Substitutions in a minibinder against a cyanobacterial DUF7734 protein

The surface that this binder covers on its target, a DUF7734 domain-containing protein from Cyanophyceae, consists of an exposed strand, the loops around it and one side of a neighbouring helix. It offers backbone groups for hydrogen bonding, several tyrosines and prolines, and a few charged side chains.

Target sequence: MSAPIGFRLEKYGRKHPEEVLIVNLQKASGEPDTVLIYNGYSSSLMHSTIYDPDIPLITKEDQIISIDRLASPYDPVQPNYLQTGLTRQEMEQLLLQENI

Starting binder, 88 residues: SLKELVKLIRERYGVSALKYSFRLGGMSKKEALIDIAENIIKDFPGDKELVSLAKEALKEAKEAKDSDIDLEDIAILNFFLAFFPPLQ

Here is the predicted structure of the unmutated complex.
Amino acid sequence: MSAPIGFRLEKYGRKHPEEVLIVNLQKASGEPDTVLIYNGYSSSLMHSTIYDPDIPLITKEDQIISIDRLASPYDPVQPNYLQTGLTRQEMEQLLLQENI
Amino acid sequence: SLKELVKLIRERYGVSALKYSFRLGGMSKKEALIDIAENIIKDFPGDKELVSLAKEALKEAKEAKDSDIDLEDIAILNFFLAFFPPLQ
């Protein structure tokens, strides 16, 4: 059984400090959220509550809509996309290729 | 000091506007602050004021109890690194 995807994405970010991941998701409540992952740290851009470090921001009840890979730093005016619109399955394949 | 570093980041770079729900990825607050302060020093050597404050924050982090470290301060510094290009 593989680790939860939120932890795997953080591991990817730790391995790739030159990148920023933007994860667009829908919470089980139906609310949208955007999670930024950089250097192994995760942040919700739409919720201000700071989580326990042992609980991922992306739960199994959340639906990942898309994942974007960007070159760090993230400039929202002129973002430097490496890949856009990755599905969960496409990102999982990349994680497998990275042995994550 | 960490407070002065965070104040500089908020005022000079405007980082205070972001919402934070922030995860340390398996690190303690102390470990994360040390990591982030070291990255600021490495990435911004041409900004002497920023480096000086980051070195003070690094020393403070090494001496601090984990419970005394404010997670929001760590998140602000991490967002700074995520959004702002290195300065040689």
């Amino acid at each position: 059984m593989s680790a939860p995807i939120g932890f795997r994405l953080e591991k990817y970010g730790r391995k790739h400090p030159e990148e920023v991941l933007i994860v667009n998701l829908q919470k089980a409540s139906g609310e949208p959220d955007t999670v930024l992952i950089y250097n192994g740290y995760s942040s919700s851009l739409m919720h201000s509550t700071i989580y326990d470090p042992d609980i991922p921001l992306i739960t199994k009840e959340d639906q990942i809509i898309s994942i974007d890979r960007l070159a760090s730093p993230y400039d929202p005016v002129q973002p430097n996309y490496l890949q856009t619109g990755l599905t969960r399955q496409e990102m999982e394949q990349l994680l497998l290729q990275e042995n994550i | 000091s960490l407070k002065e570093l965070v104040k500089l980041i908020r005022e000079r770079y405007g980082v205070s506007a972001l919402k934070y729900s922030f995860r340390l990825g398996g690190m303690s607050k102390k470990e994360a602050l040390i990591d982030i302060a070291e990255n600021i020093i490495k990435d911004f050597p041409g900004d002497k004021e920023l480096v000086s404050l980051a070195k003070e924050a690094l020393k403070e982090a090494k001496e601090a109890k984990d419970s005394d470290i404010d997670l929001e301060d760590i998140a602000i510094l991490n967002f700074f690194l995520a959004f702002f290009p290195p300065l040689q």

Nothing here was measured: the structures and all effects on binding are a model's predictions.

At the start, the binder's strand, Ser21 to Arg23, pairs with the backbone of target Ser42, Ser44 and His47. Residues from the binder's strand, the following loop and the second and fourth helices surround target Tyr41. The fourth helix also lies against target Leu36, Tyr38 and Tyr74. Every substitution is in the binder, and each variant is built on the best design so far and compared with it.

What does M27R+F79L do? Binder Met27, in the loop after the strand, rests on target Tyr41, while Phe79, in the fourth helix, covers target Leu36, Ser43 and Leu45.

Result: The modelled interaction gets stronger, and both substitutions are carried forward. Arg27 keeps the contact with target Tyr41 and adds hydrogen bonds to it and to the Asn39 backbone. It also lies against target Arg14 despite their like charges, and binder Asp35 loses its salt bridge to that residue. Leu79 only grazes target Ser43 and Leu45. The new hydrogen bonds may outweigh these costs, but neither substitution can be credited alone.

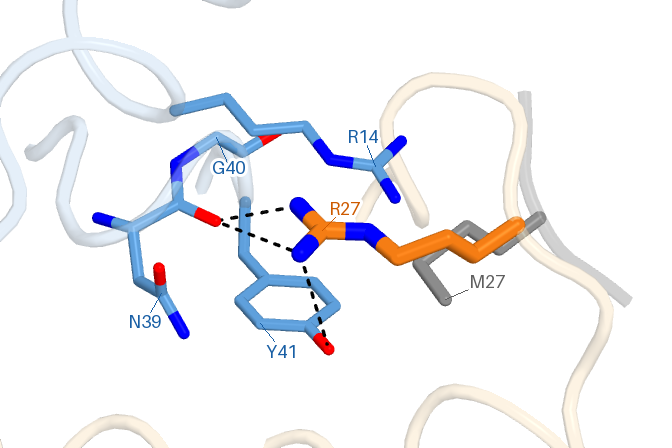
M27R beside target Arg14, Asn39, Gly40 and Tyr41, with the old side chain gray, the new one orange and target residues blue. In every panel, a dashed line is a polar contact in that particular model; only those that persist from model to model count as bonds in the text.

In the binder's second helix, Asp35 hydrogen-bonds to target Asn39 and Tyr41. How does D35M fare?

Result: It is predicted to impair binding severely. Met35 makes only faint contact with target Tyr41, and both hydrogen bonds are gone. A carboxylate is a good acceptor for amide and hydroxyl groups, a role that the largely nonpolar methionine probably cannot fill.

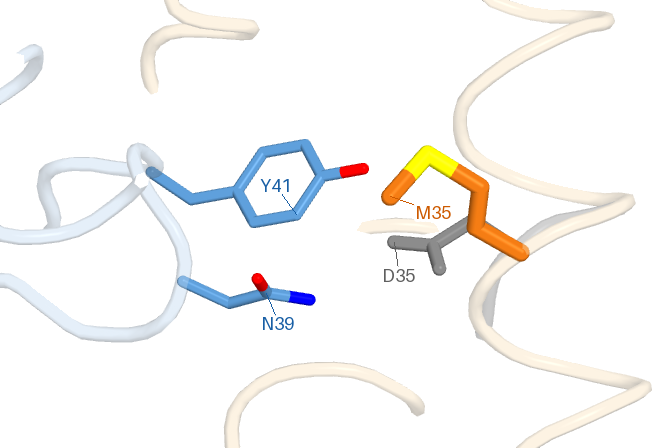
D35M with target Asn39 and Tyr41.

Binder Asn78 touches target Tyr41 from the fourth helix. What follows from N78R?

Result: The variant is far less likely to bind, by the model. It has no reliable placement on the target, so its contacts cannot be read. One possibility is that the long, charged arginine does not fit among the binder residues already surrounding the tyrosine.

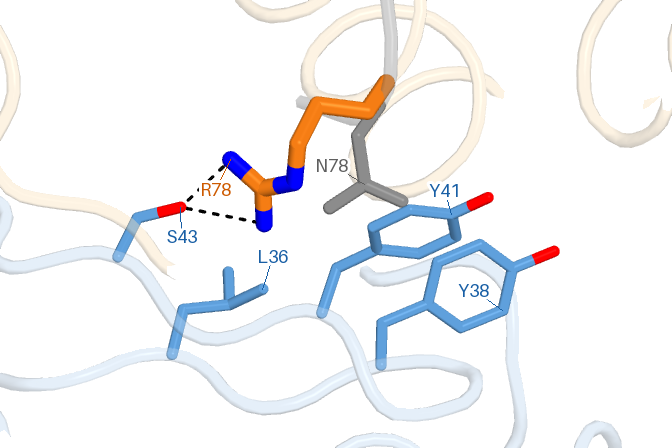
N78R near target Leu36, Tyr38, Tyr41 and Ser43.

Further along that helix, Ala82 sits against target Tyr38 and shares a backbone hydrogen bond with target Tyr74. What is the effect of A82Y?

Result: The substitution is predicted to destabilize the complex, and alanine stays. Tyr82 keeps the backbone bond and reaches target Val20, Leu36, Tyr38 and Tyr74. Elsewhere, binder Ser21 gains a hydrogen bond to the target's His47 backbone, while binder Phe83 loses contact with target Leu36. The large ring may take space that its neighbour uses better, so touching more of the target need not be an advantage.

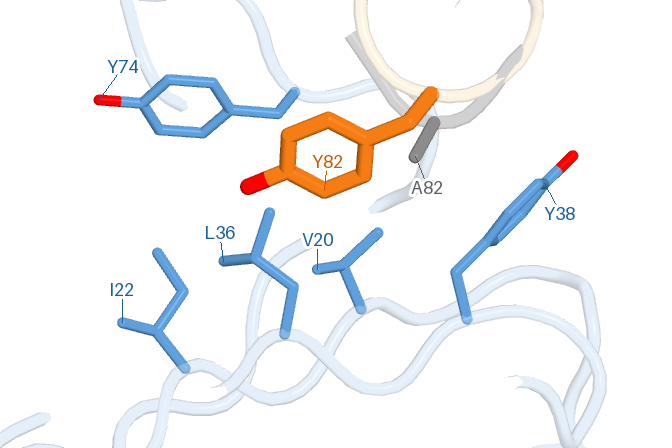
A82Y among target Val20, Ile22, Leu36, Tyr38 and Tyr74.

What happens with R27T? In the best design so far, Arg27 lies against target Arg14 and Tyr41 and hydrogen-bonds to Tyr41 and the Asn39 backbone.

Result: The modelled interaction gets much weaker. Thr27 scarcely reaches target Tyr41 and makes neither hydrogen bond. Although the positive charge beside target Arg14 is gone, arginine's length and hydrogen-bond donors appear to be worth more than relief from that repulsion.

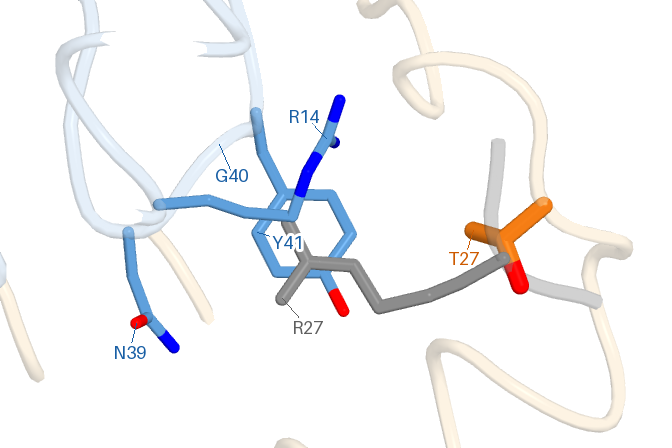
R27T with target Arg14, Asn39, Gly40 and Tyr41.

Binder Ser21 pairs its backbone with that of target Ser44, and binder Leu79 lightly brushes target Ser43 and Leu45. How does S21A+L79P compare?

Result: The pair is predicted to be very harmful, and the model settles on no dependable arrangement of the complex. Proline lacks a backbone amide hydrogen and could distort the fourth helix, while alanine removes a hydroxyl from the strand. Their shares of the loss cannot be separated.

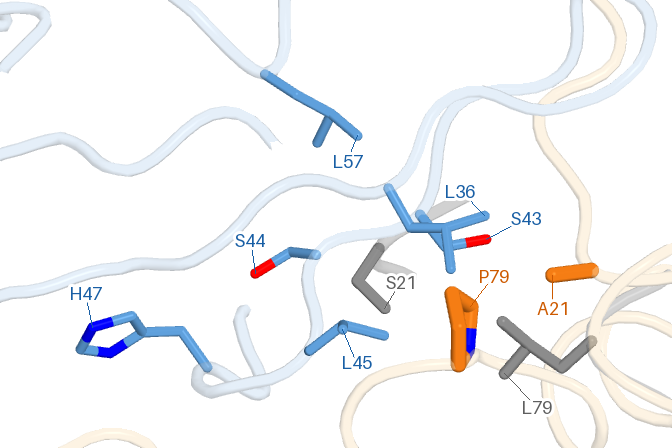
S21A+L79P laid onto the earlier design's pose, with target Leu36, Ser43, Ser44, Leu45, His47 and Leu57.

Leu81, in the binder's fourth helix, leans on target Tyr38. What does L81Y do?

Result: A large loss of binding is predicted, and leucine is retained. The variant's position on the target is too uncertain for contacts to explain the result. A rigid aromatic ring may suit this spot less well than leucine's smaller aliphatic side chain.

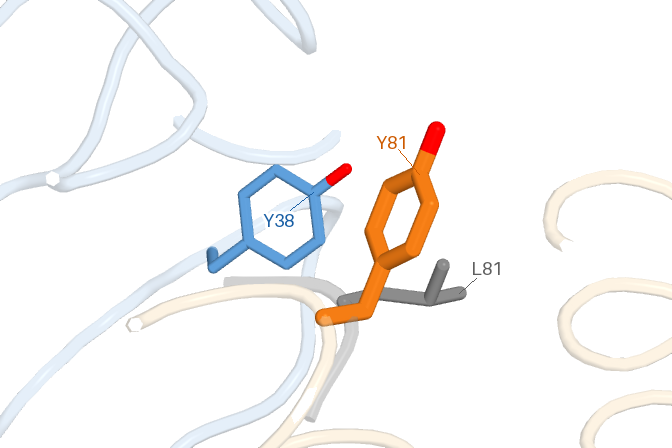
L81Y beside target Tyr38.

What comes of D35V, which puts a small branched side chain where binder Asp35 hydrogen-bonds to target Asn39 and Tyr41?

Result: By the model, binding becomes much less likely, and no trustworthy bound structure emerges. Valine's side chain cannot form hydrogen bonds, which is the likely problem. Its branching close to the backbone is also generally unfavorable in a helix.

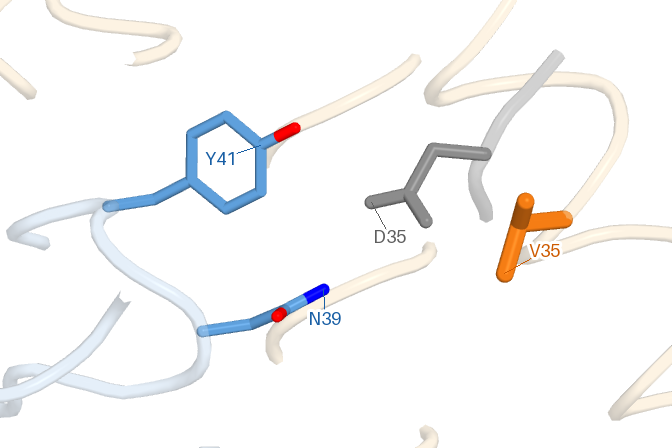
D35V next to target Asn39 and Tyr41.

Leucine resembles aspartate in outline and sits readily in helices. How does D35L fare in place of binder Asp35 and its bonds to target Asn39 and Tyr41?

Result: It is predicted to destabilize the complex greatly, leaving the binder's placement unresolved. With methionine, valine and leucine all losing ground, the position seems to need aspartate's polar chemistry more than a particular shape or helix preference.

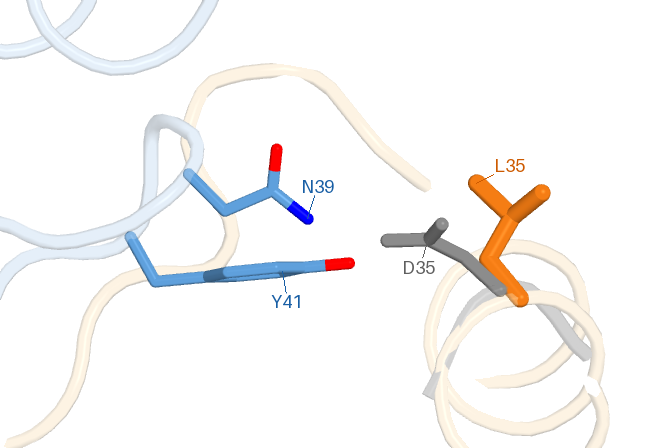
D35L alongside target Asn39 and Tyr41.

Phe84, in the loop after the binder's fourth helix, makes only glancing contact with target Pro73. What is the effect of F84V?

Result: The substitution is predicted to improve binding and joins the best design so far. Val84 has the same marginal contact with target Pro73, so the contacts do not explain the gain. An indirect effect on how the loop sits is possible.

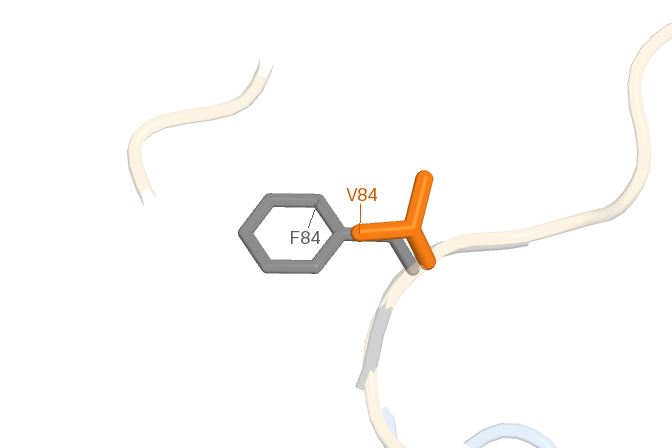
F84V, with no target residue close enough to be drawn.

Binder Ala82 now touches target Leu36 and Tyr38 and retains its backbone hydrogen bond to target Tyr74. What follows from A82V?

Result: This variant is more likely to bind, by the model, and Val82 is carried forward. It keeps the backbone bond and the contact with target Tyr38, though not that with Leu36. Binder Phe83 gains contact with target Pro76, while binder Phe22 loses contact with target Ser43. Taken with A82Y, this suggests room for a modest increase in bulk that leaves binder Phe83 well seated.

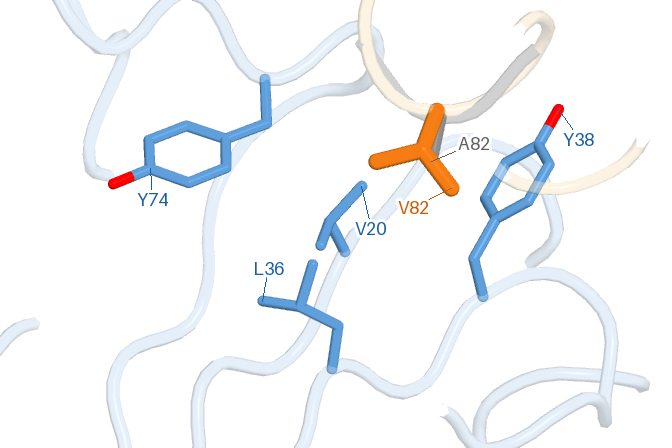
A82V among target Val20, Leu36, Tyr38 and Tyr74.

What does A32L+D35Y do to the complex? Both sites are in the binder's second helix, where Ala32 lies against target Tyr41 and Asp35 hydrogen-bonds to target Asn39 and Tyr41.

Result: The pair is predicted to impair binding sharply, and the model cannot place the variant with confidence. Losing Asp35 could be enough, given the earlier substitutions there. Two larger side chains might also crowd target Tyr41, but the effect of A32L alone is unknown.

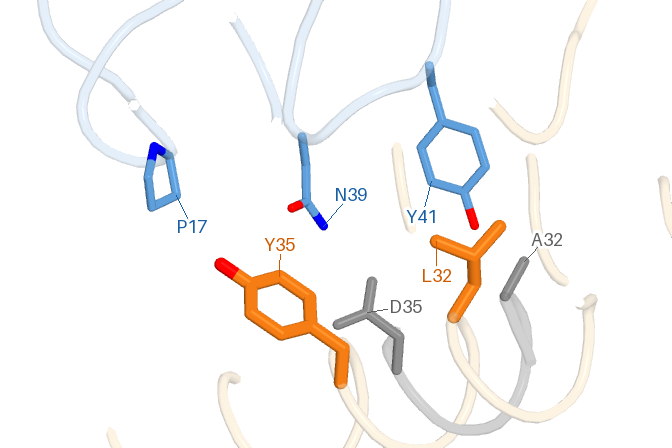
A32L+D35Y near target Pro17, Asn39 and Tyr41.

Binder Arg23 forms a salt bridge with target Glu10, lies along Phe7, Pro56 and Leu57, and hydrogen-bonds to the target backbone at Ser42, Pro53 and Ile55. Binder Asn78 touches target Tyr41. How does R23N+N78D compare?

Result: The modelled interaction gets far weaker. Asn23 keeps the links to target Ser42, Ile55 and Leu57 but loses the rest, including the salt bridge. Asp78 still touches target Tyr41, as binder Leu24 now does too. The loss of arginine's reach and charge is a plausible cause, although the new negative charge at binder position 78 may contribute.

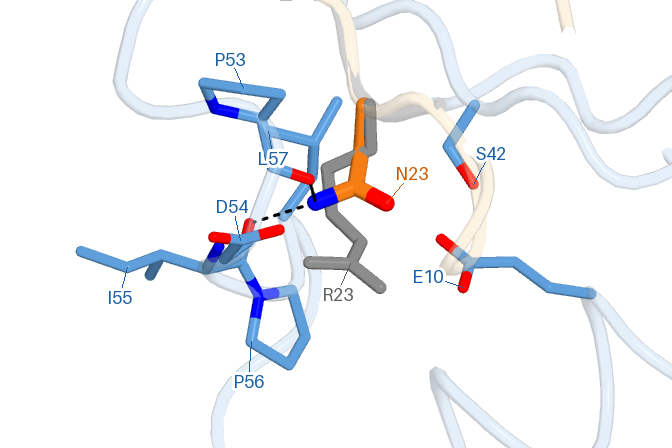
R23N with target Glu10, Ser42 and the loop from Pro53 to Leu57.

In the binder's fourth helix, Leu71 meets target Tyr51, and Phe83 nestles against target Leu36, Tyr74 and Pro76. What happens with L71R+F83A?

Result: The complex is predicted to be strongly destabilized. Arg71 still meets target Tyr51, but Ala83 only skims target Pro73 and Tyr74, and binder Val82 picks up target Val20. Removing the phenyl ring probably leaves a hydrophobic patch poorly covered, though a cost from the added arginine cannot be excluded.

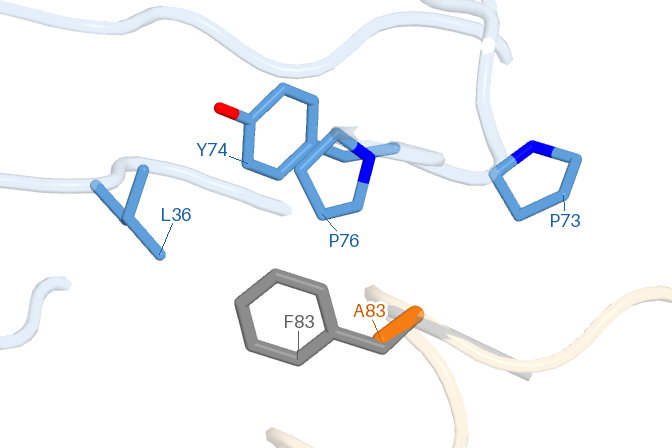
F83A beside target Leu36, Pro73, Tyr74 and Pro76.

Binder Leu81 still rests on target Tyr38, now with valines nearby at binder positions 82 and 84. What does L81Y do in this setting?

Result: It is predicted to be very harmful here too. This time the contacts can be read: Tyr81 lies on target Tyr38 and forms a backbone hydrogen bond with target Tyr74. Binder Arg27 and Val82 gain contacts with target Asn39 and Leu36 respectively, while binder Pro85 leaves target Pro73. The ring may shift the end of the helix, but these changes do not readily account for so large a loss.

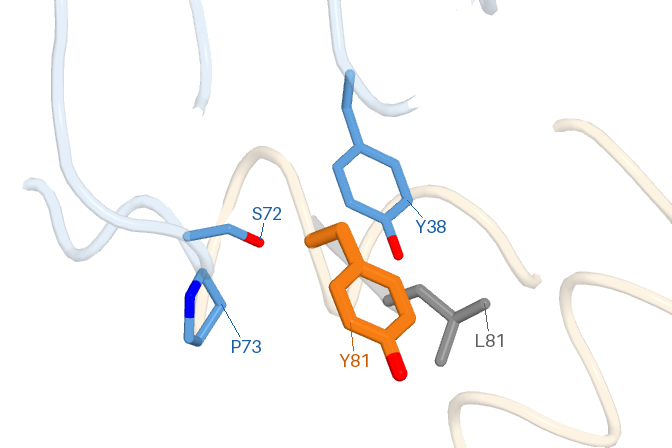
L81Y with target Tyr38, Ser72 and Pro73.

Phe22, in the binder's strand, sits against target Tyr41. What is the effect of F22I?

Result: The substitution is predicted to be harmless but brings no clear gain, so phenylalanine stays. Ile22 has only light contact with target Ser42, Ser43 and Tyr51, while binder Leu24 comes to lie on target Tyr41. That replacement contact, together with isoleucine's preference for strands, may make up for the missing ring.

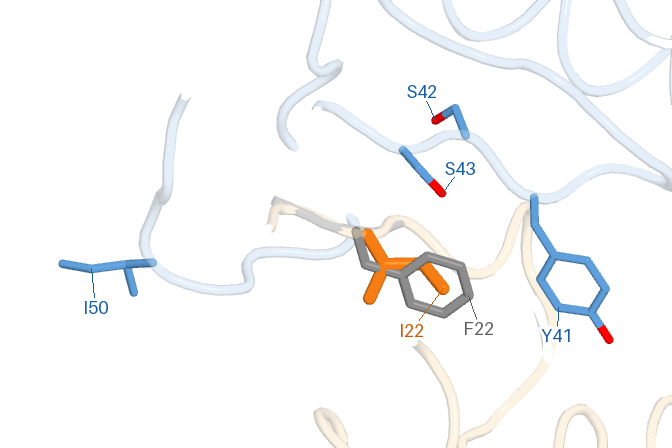
F22I near target Tyr41, Ser42, Ser43 and Ile50.

The best design overall carries M27R+F79L+A82V+F84V. It is predicted to bind far better than the starting design, and the model is confident of its interface.

Final sequence: SLKELVKLIRERYGVSALKYSFRLGGRSKKEALIDIAENIIKDFPGDKELVSLAKEALKEAKEAKDSDIDLEDIAILNLFLVFVPPLQ

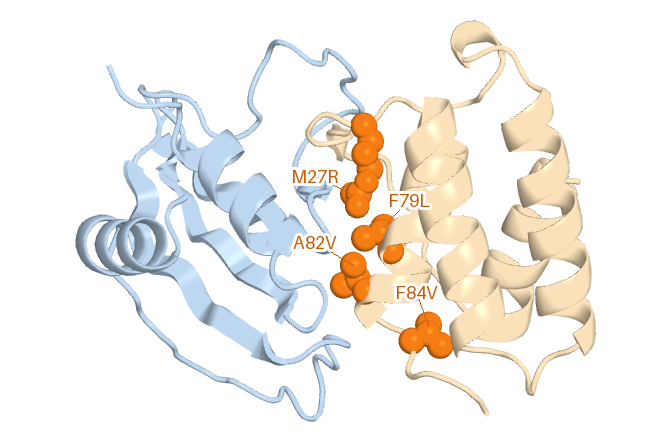
The whole final complex, with the target pale blue, the binder pale orange and the side chains that differ from the start as orange spheres.

Against this target, the predictions favor a binder that pairs a strand with the target backbone at Ser42, Ser44 and His47 and surrounds target Tyr41 with both polar and nonpolar groups. The clearest preferences are for aspartate at binder position 35 and a long hydrogen-bond donor, arginine, at 27, both bonding to target Asn39 and Tyr41. Binder Ala32, Ile36 and Asn78 help enclose that tyrosine, while position 22 accepts phenylalanine or isoleucine. Arginine at binder position 23, reaching target Glu10, and phenylalanine at 83, covering target Leu36, Tyr74 and Pro76, also appear important, although each was changed only as part of a pair.

Near target Tyr38, the predictions favor moderate aliphatic side chains, leucine at binder position 81 and valine at 82, and they prefer valine to phenylalanine at 84. They argue against nonpolar replacements at binder position 35, a short threonine at 27, arginine at 78, tyrosine at 81 or 82 and, less certainly, proline within the fourth helix.